# Fitting a minibinder to tubulin-specific chaperone A

The target is tubulin-specific chaperone A from Bacillariophyta, or possibly one domain of it: MPLRNKGTTDPEKQLKIKASACKRLAKEAGYYEKEVKENEGKLAKMKADGRDPYDIKKFEEVLGESYMMVPDSKARLKKALEDLSLFLKNNSNVLDPESESMSEAKSIVATHSENDKETNDVDETKLDDLEEGEDF

The starting design is a 65-residue minibinder: SPQARWFELSDRLLRQFVELVQRLNSPEKAKRLLQKYKKILDRIFERYEEARRRERERERRGGGQ

The two are predicted to dock like this:
């Protein structure tokens, strides 16, 4: 089953494809993080301009939804990095250790090794504190 | 003012949400957190609206500012 399409493709070509996928996904993740910063600036301006409180609420909902792209893009990058790393491990004997593709792939893995940590230990109750503790 | 308080509370809620969601790389957990954020934001806004109604009522009864 794992040999159907994977065993017919040049390993150096596969390495290049997997490395390119990682580079693209890393660029996308960076783009979404930059978008978060830009949207924070837009929100600050809306508040400074005295925009209607309901408009602010609607914009914050949009921001919350757009921020979903950050964990989504990080999950996709993590998957691509794992795929690349596994490919390197399993195919080291058929890959040119001095090729440009190998050098690039190793650099990508080294650069992003610290980014695949996930903390599932998120205290969601911190959001509840704002609902309960504040009077108008 | 109720509006100034709304801006403060909504900003604090968003900042806490952003801090939490940026630590995740599980889209499923992030979706659950987003739903919670939206519900709390709605409830804070409802309290803001109620405070605005009470403020307007006090102003009509001669308690205005």
């Amino acid at each position: 089953m794992p040999l159907r399409n994977k065993g017919t493709t040049d390993p150096e070509k596969q390495l290049k494809i997997k490395a390119s996928a990682c580079k693209r996904l890393a660029k996308e993740a960076g783009y979404y993080e930059k978008e978060v910063k830009e949207n924070e600036g837009k929100l600050a301006k809306m508040k400074a301009d005295g925009r209607d409180p309901y408009d602010i609420k609607k914009f914050e909902e949009v921001l919350g939804e757009s921020y979903m792209m950050v964990p989504d893009s990080k999950a996709r990058l993590k998957k691509a990095l794992e795929d690349l790393s596994l490919f390197l491990k399993n195919n080291s004997n058929v890959l040119d250790p001095e090729s440009e593709s190998m050098s690039e792939a190793k650099s990508i893995v080294a650069t992003h090794s610290e980014n695949d940590k996930e903390t599932n230990d998120v205290d969601e109750t911190k959001l509840d504190d704002l609902e309960e503790g504040e009077d108008f | 003012s109720p509006q100034a308080r709304w801006f403060e509370l909504s900003d604090r809620l968003l900042r806490q949400f952003v801090e939490l969601v940026q630590r995740l790389n599980s889209p499923e957990k992030a979706k659950r957190l987003l739903q919670k954020y939206k519900k709390i934001l709605d409830r804070i806004f409802e309290r803001y609206e109620e405070a605005r109604r009470r403020e307007r009522e006090r102003e009509r009864r001669g308690g205005g500012q």

The binder's two helices meet a helical surface of the target that includes K47, P53, K57, E60, Y67 and M68. They also touch the target's acidic tail, where V122, L127, L130 and F136 offer nonpolar footholds. All structures and binding effects here come from computation, not experiment.

Each variant is compared with the reference, the best design so far, which is initially the starting design. Every swap is in the binder.

## F17A, L20I, I40Y and R47K

What follows from F17A and L20I in helix 1, with I40Y and R47K in helix 2?

Prediction: Computed binding drops sharply, and no reliable pose emerges. Alanine removes the ring that lies against target G64, Y67 and M68, while tyrosine adds bulk beside target L127 and E131. Either could hurt, but the four swaps cannot be separated.

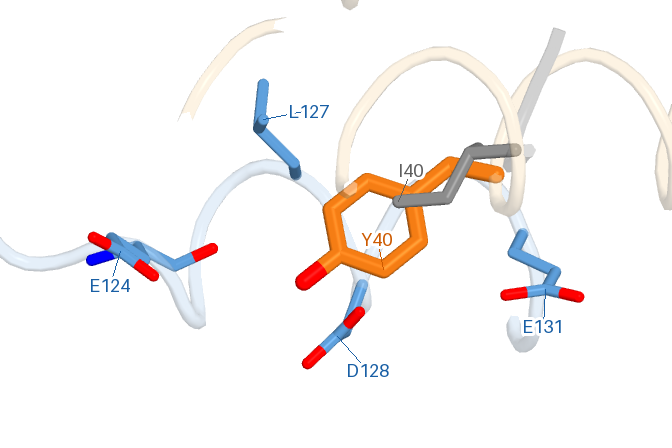
I40Y, overlaid on the reference pose near target L127 and E131, with the old side chain gray, the new one orange and target residues blue. Dashes in these pictures mark polar contacts in a single prediction; some don't hold up in repeat predictions, and the text doesn't count them.

## I40V

Does trimming a carbon with I40V matter?

Prediction: The variant ranks about the same. Valine still reaches target L127 and E131, so the smaller branched side chain appears sufficient.

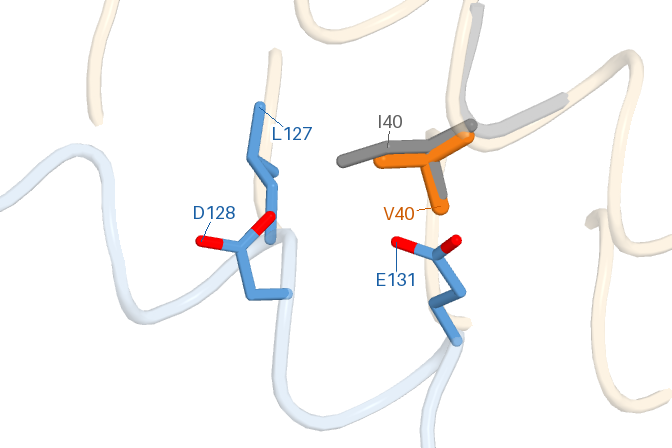
I40V beside target L127, D128 and E131.

## F7L, D11F, L24Q and I40L

How do F7L and D11F in helix 1 combine with L24Q in the loop and I40L?

Prediction: Computed binding holds roughly level. Binder positions 7, 24 and 40 keep their packing partners. The salt bridge from binder D11 to target K47 disappears, which suggests it is dispensable in this combination.

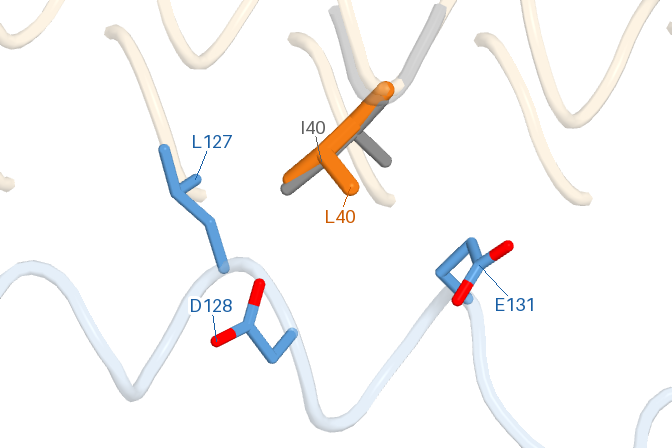
I40L with target L127, D128 and E131.

## V21Y

What does V21Y do late in helix 1?

Prediction: It is predicted to weaken binding. Valine touches target P71, whereas tyrosine also reaches V70 and Y67 and hydrogen-bonds to the Y67 backbone. Farther off, binder F7 loses its hold on target K47, and binder W6 its hydrogen bond to target P53. The larger ring may gain local contacts by shifting the whole helix.

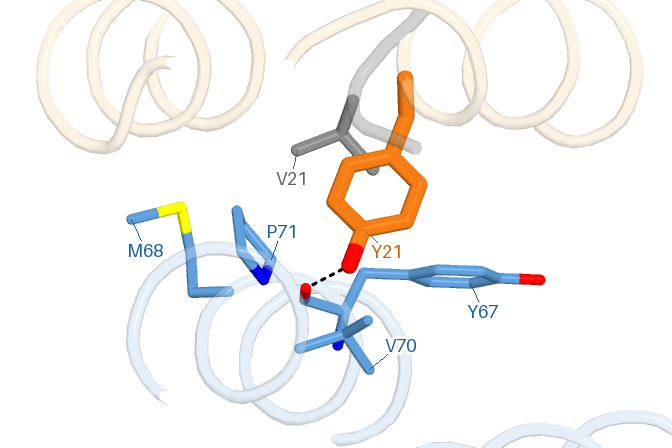
V21Y near target Y67, M68, V70 and P71.

## R5L, L9M, F17I and K38L

Where do R5L, L9M and F17I in helix 1, plus K38L in helix 2, leave the design?

Prediction: It ranks far worse, with no dependable placement on the target. In the reference, binder R5 and L9 rest against target F136, and binder K38 pairs with target E65. The F17 ring is again removed, making it a suspect, though it is never swapped alone.

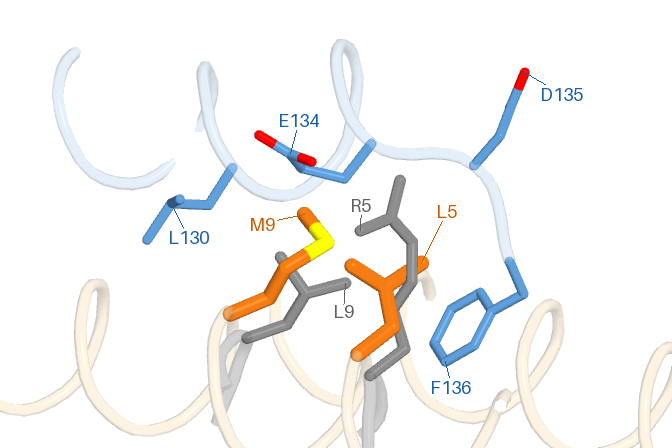
L9M and R5L, overlaid on the reference pose near target E134, D135 and F136.

## W6F

How does helix 1 respond to the smaller ring of W6F?

Prediction: Computed binding barely moves. Phenylalanine cannot make tryptophan's hydrogen bond to the target P53 backbone, but it still lies against P53 and K57 and adds I56. Aromatic packing seems to be enough here.

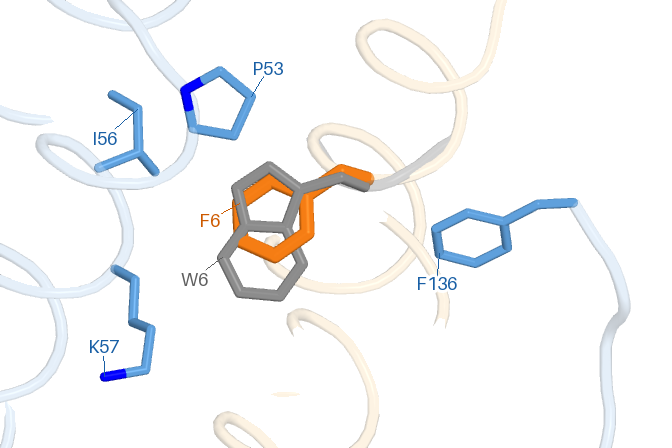
W6F among target P53, I56, K57 and F136.

## S26N

What comes of S26N in the connecting loop?

Prediction: The ranking is essentially unchanged. Serine only grazes target E118, while the new residue hydrogen-bonds through its own backbone to target N120. That bond brings no evident net gain.

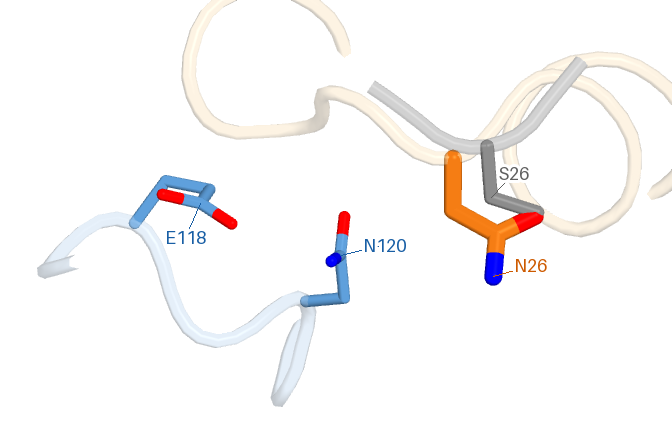
S26N near target E118 and N120.

## P2A

Does P2A, at the start of helix 1, make a difference?

Prediction: Modelled binding stays about where it is. Proline and alanine both merely brush target F136, as suits a position at the interface's edge.

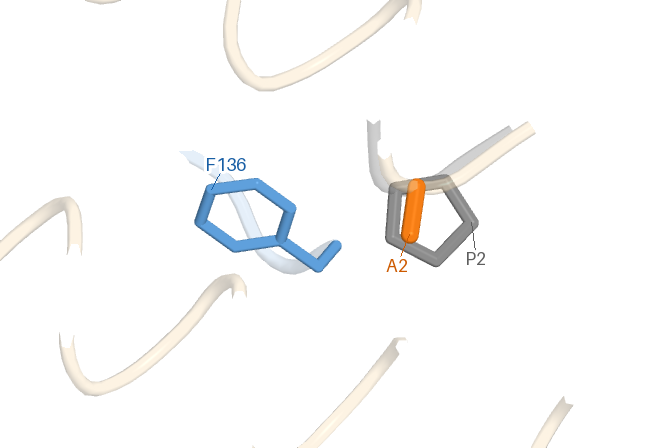
P2A beside target F136.

## Q16E

What happens when Q16E adds a negative charge to helix 1?

Prediction: This variant ranks alongside the reference. Glutamate rests against target K126 just as glutamine does. No salt bridge appears, a reminder that neighbouring opposite charges need not pair.

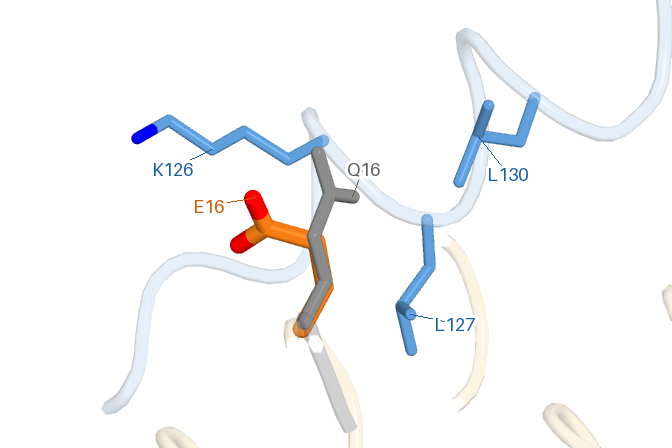
Q16E with target K126, L127 and L130.

## Q3R, L20E, K29E and L41Y

What is the effect of Q3R and L20E in helix 1, with K29E and L41Y in helix 2?

Prediction: The variant is predicted to bind more tightly and becomes the reference, carrying all four swaps forward. Binder R3 keeps glutamine's contact with target P53 and adds hydrogen bonds to the target backbone at G50 and R51. Binder E20 stays on target V122, trading leucine's contact with target L127 for a hydrogen bond to the D123 backbone.

Binder Y41 covers target E60 as well as K57. Position 29 moves from target N120 to V122, although its new charge sits near the similarly charged target E124. The added hydrogen bonds and broader packing may outweigh that repulsion, but no single swap can take the credit.

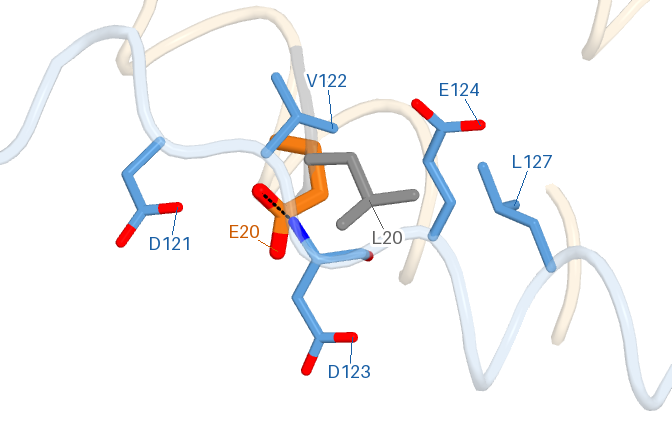
L20E near target V122, D123, E124 and L127.

## L9I, N25L, K38A and I44M

How does the design take L9I in helix 1, N25L in the loop, and K38A and I44M in helix 2?

Prediction: It ranks much worse, and its pose becomes uncertain. Leucine cannot reproduce the side-chain hydrogen bonds from binder N25 to target D116 and N120. Binder L9 and I44 both touch target F136 in the reference, so reshaping them could also unsettle the tail.

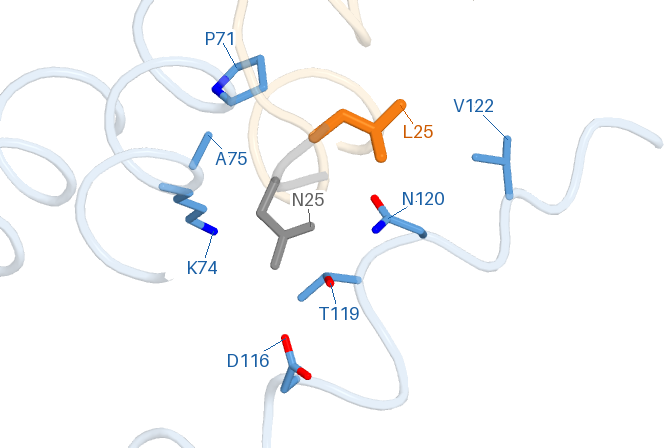
N25L, overlaid on the reference pose near target K74, D116 and N120.

## F45E

What if F45E exchanges a ring for a charge in helix 2?

Prediction: Computed binding goes down steeply. Phenylalanine spans target P53, Y54 and K57, while glutamate keeps only K57, forming a salt bridge with it. The charge pair apparently cannot replace the ring's broad nonpolar contact.

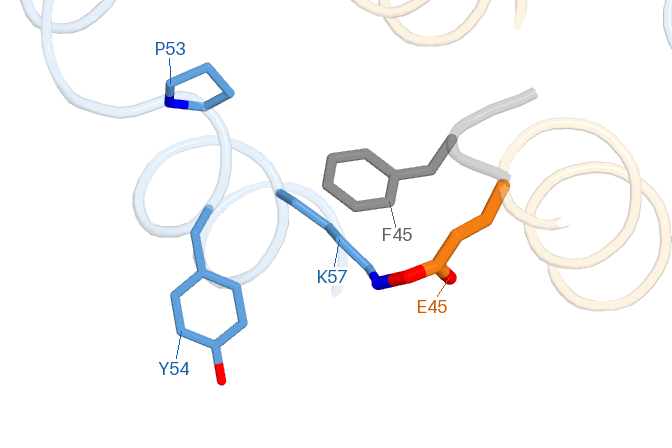
F45E beside target P53, Y54 and K57.

## L9I, Q16A, K36R and R43Y

What do L9I and Q16A do together with K36R and R43Y in helix 2?

Prediction: The design is predicted to bind far more weakly, and in a different pose. All four positions leave the target's tail, breaking the salt bridges from binder K36 to target E124 and D128 and from binder R43 to target E131. Binder Y43 lands by target G64, Y67 and M68 instead. So broad a rearrangement obscures each swap's role.

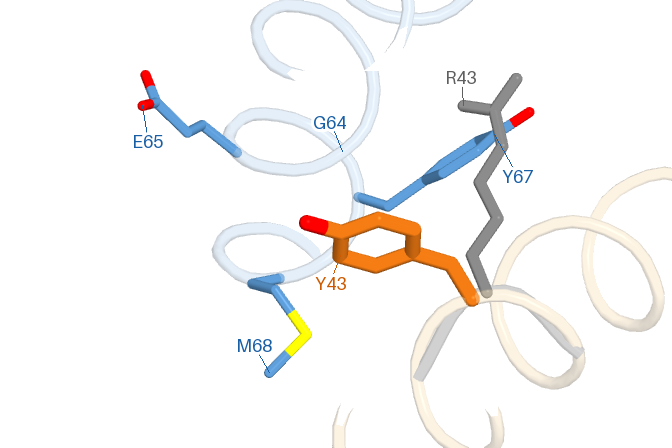
R43Y near target G64, Y67 and M68, with the reference binder overlaid on the variant's pose.

## Y37F

What does removing a hydroxyl from helix 2 with Y37F do?

Prediction: The swap is predicted to weaken binding greatly. The ring still lies against target E60, but its hydrogen bond to that glutamate is gone. Binder Y41 picks up a bond to E60 without rescuing the design, which suggests that the donor's location matters.

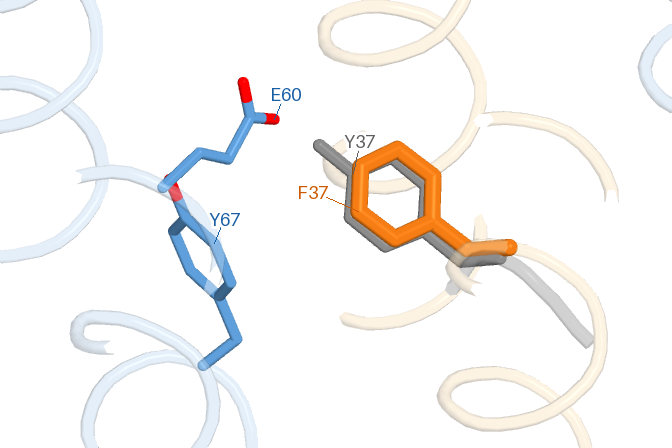
Y37F with target E60 and Y67.

## L9K, V21L, Y37D and D42S

How do L9K and V21L in helix 1 fare with Y37D and D42S in helix 2?

Prediction: Computed binding falls a long way, leaving no trustworthy pose. Y37D puts an acid where the reference donates a hydrogen bond to target E60, a likely liability given Y37F. D42S also removes a salt-bridge partner of target K57, and L9K places charge at a position that faces target F136.

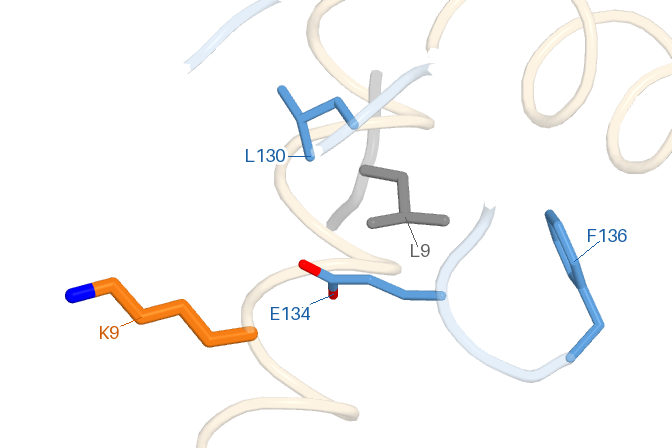
L9K, overlaid on the reference pose near target L130, E134 and F136.

## R5M, R32D, L34V and R43K

What results from R5M in helix 1, with R32D, L34V and R43K in helix 2?

Prediction: The combination ranks far worse. R32D loses a salt bridge to target E124, and L34V keeps target M68 but no longer reaches G64. Binder M5 stays on target F136 without arginine's bridge to E134, while binder K43 preserves the bridge to target E131. Poorer charge matching with the tail may contribute, as may the reduced packing.

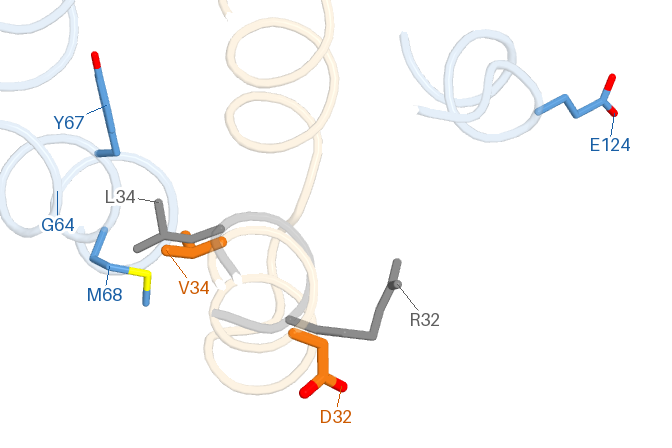
L34V and R32D with target G64, Y67, M68 and E124.

## S10R

What happens when S10R lengthens a side chain in helix 1?

Prediction: Much weaker binding is predicted. In the current reference, serine hydrogen-bonds to target K47. Arginine instead forms a salt bridge with target E60, and binder Y37 loses its packing there. The long side chain may be intruding on an arrangement that already fits.

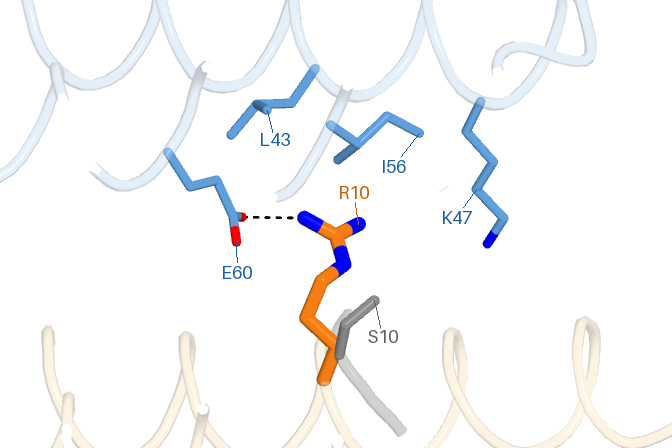
S10R among target L43, K47, I56 and E60.

## F7Y

What does adding a hydroxyl to helix 1 with F7Y do?

Prediction: Computed binding goes up, and this variant becomes the reference. The ring keeps its contacts with target K47, G50 and I56 and gains hydrogen bonds to the target backbone at G50 and R51. The benefit probably comes from adding polar contacts while preserving the ring's fit.

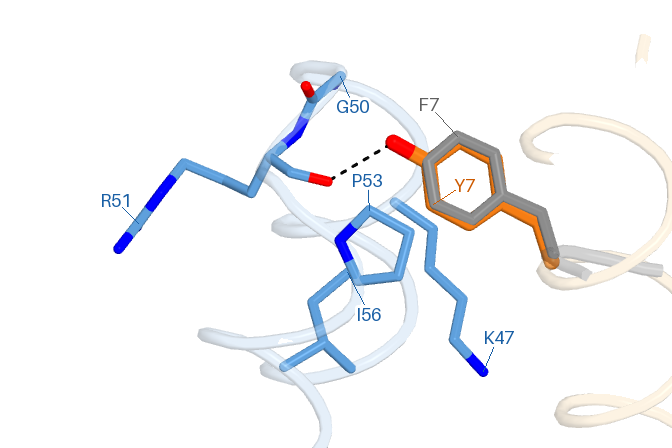
F7Y beside target K47, G50, R51 and I56.

## What this target wants from a binder

The best design carries Q3R, F7Y, L20E, K29E and L41Y. It ranks better than the start, and its interface is predicted with confidence.

Its sequence is: SPRARWYELSDRLLRQFVEEVQRLNSPEEAKRLLQKYKKIYDRIFERYEEARRRERERERRGGGQ

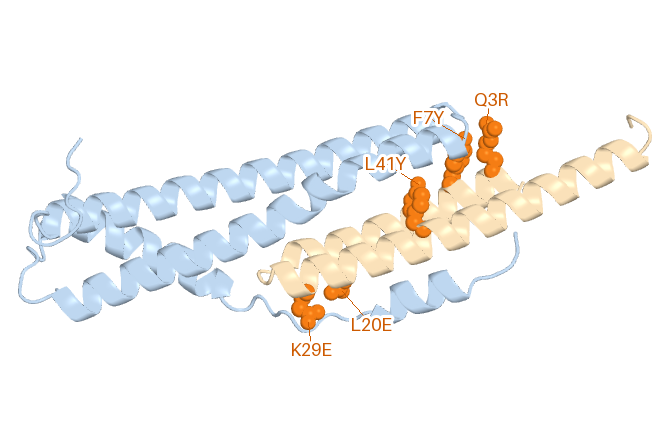
The whole final complex, with the target pale blue, the binder pale orange and side chains that differ from the start as orange spheres.

On the target's helical surface, the predictions favor well-placed aromatic rings. Single swaps give the clearest support to binder Y37 bonding to target E60, binder F45 covering target P53, Y54 and K57, and binder Y7 reaching the target backbone at G50 and R51. Binder R3, E20, E29 and Y41 are favored as a set.

Along the acidic tail, the predictions lean toward positive side chains at binder positions 32, 36 and 43, nonpolar ones at 9 and 44, and a hydrogen-bonding one at 25. These preferences, like that for a ring at 17, rest on combined swaps and are less certain. Binder position 40 accepts isoleucine, valine or leucine, and W6F, P2A, Q16E and S26N make little computed difference.

The predictions argue against arginine at binder position 10, tyrosine at 21, glutamate at 45 and loss of the hydroxyl at 37. Here, a new salt bridge or hydrogen bond looks most useful when the packing around it survives.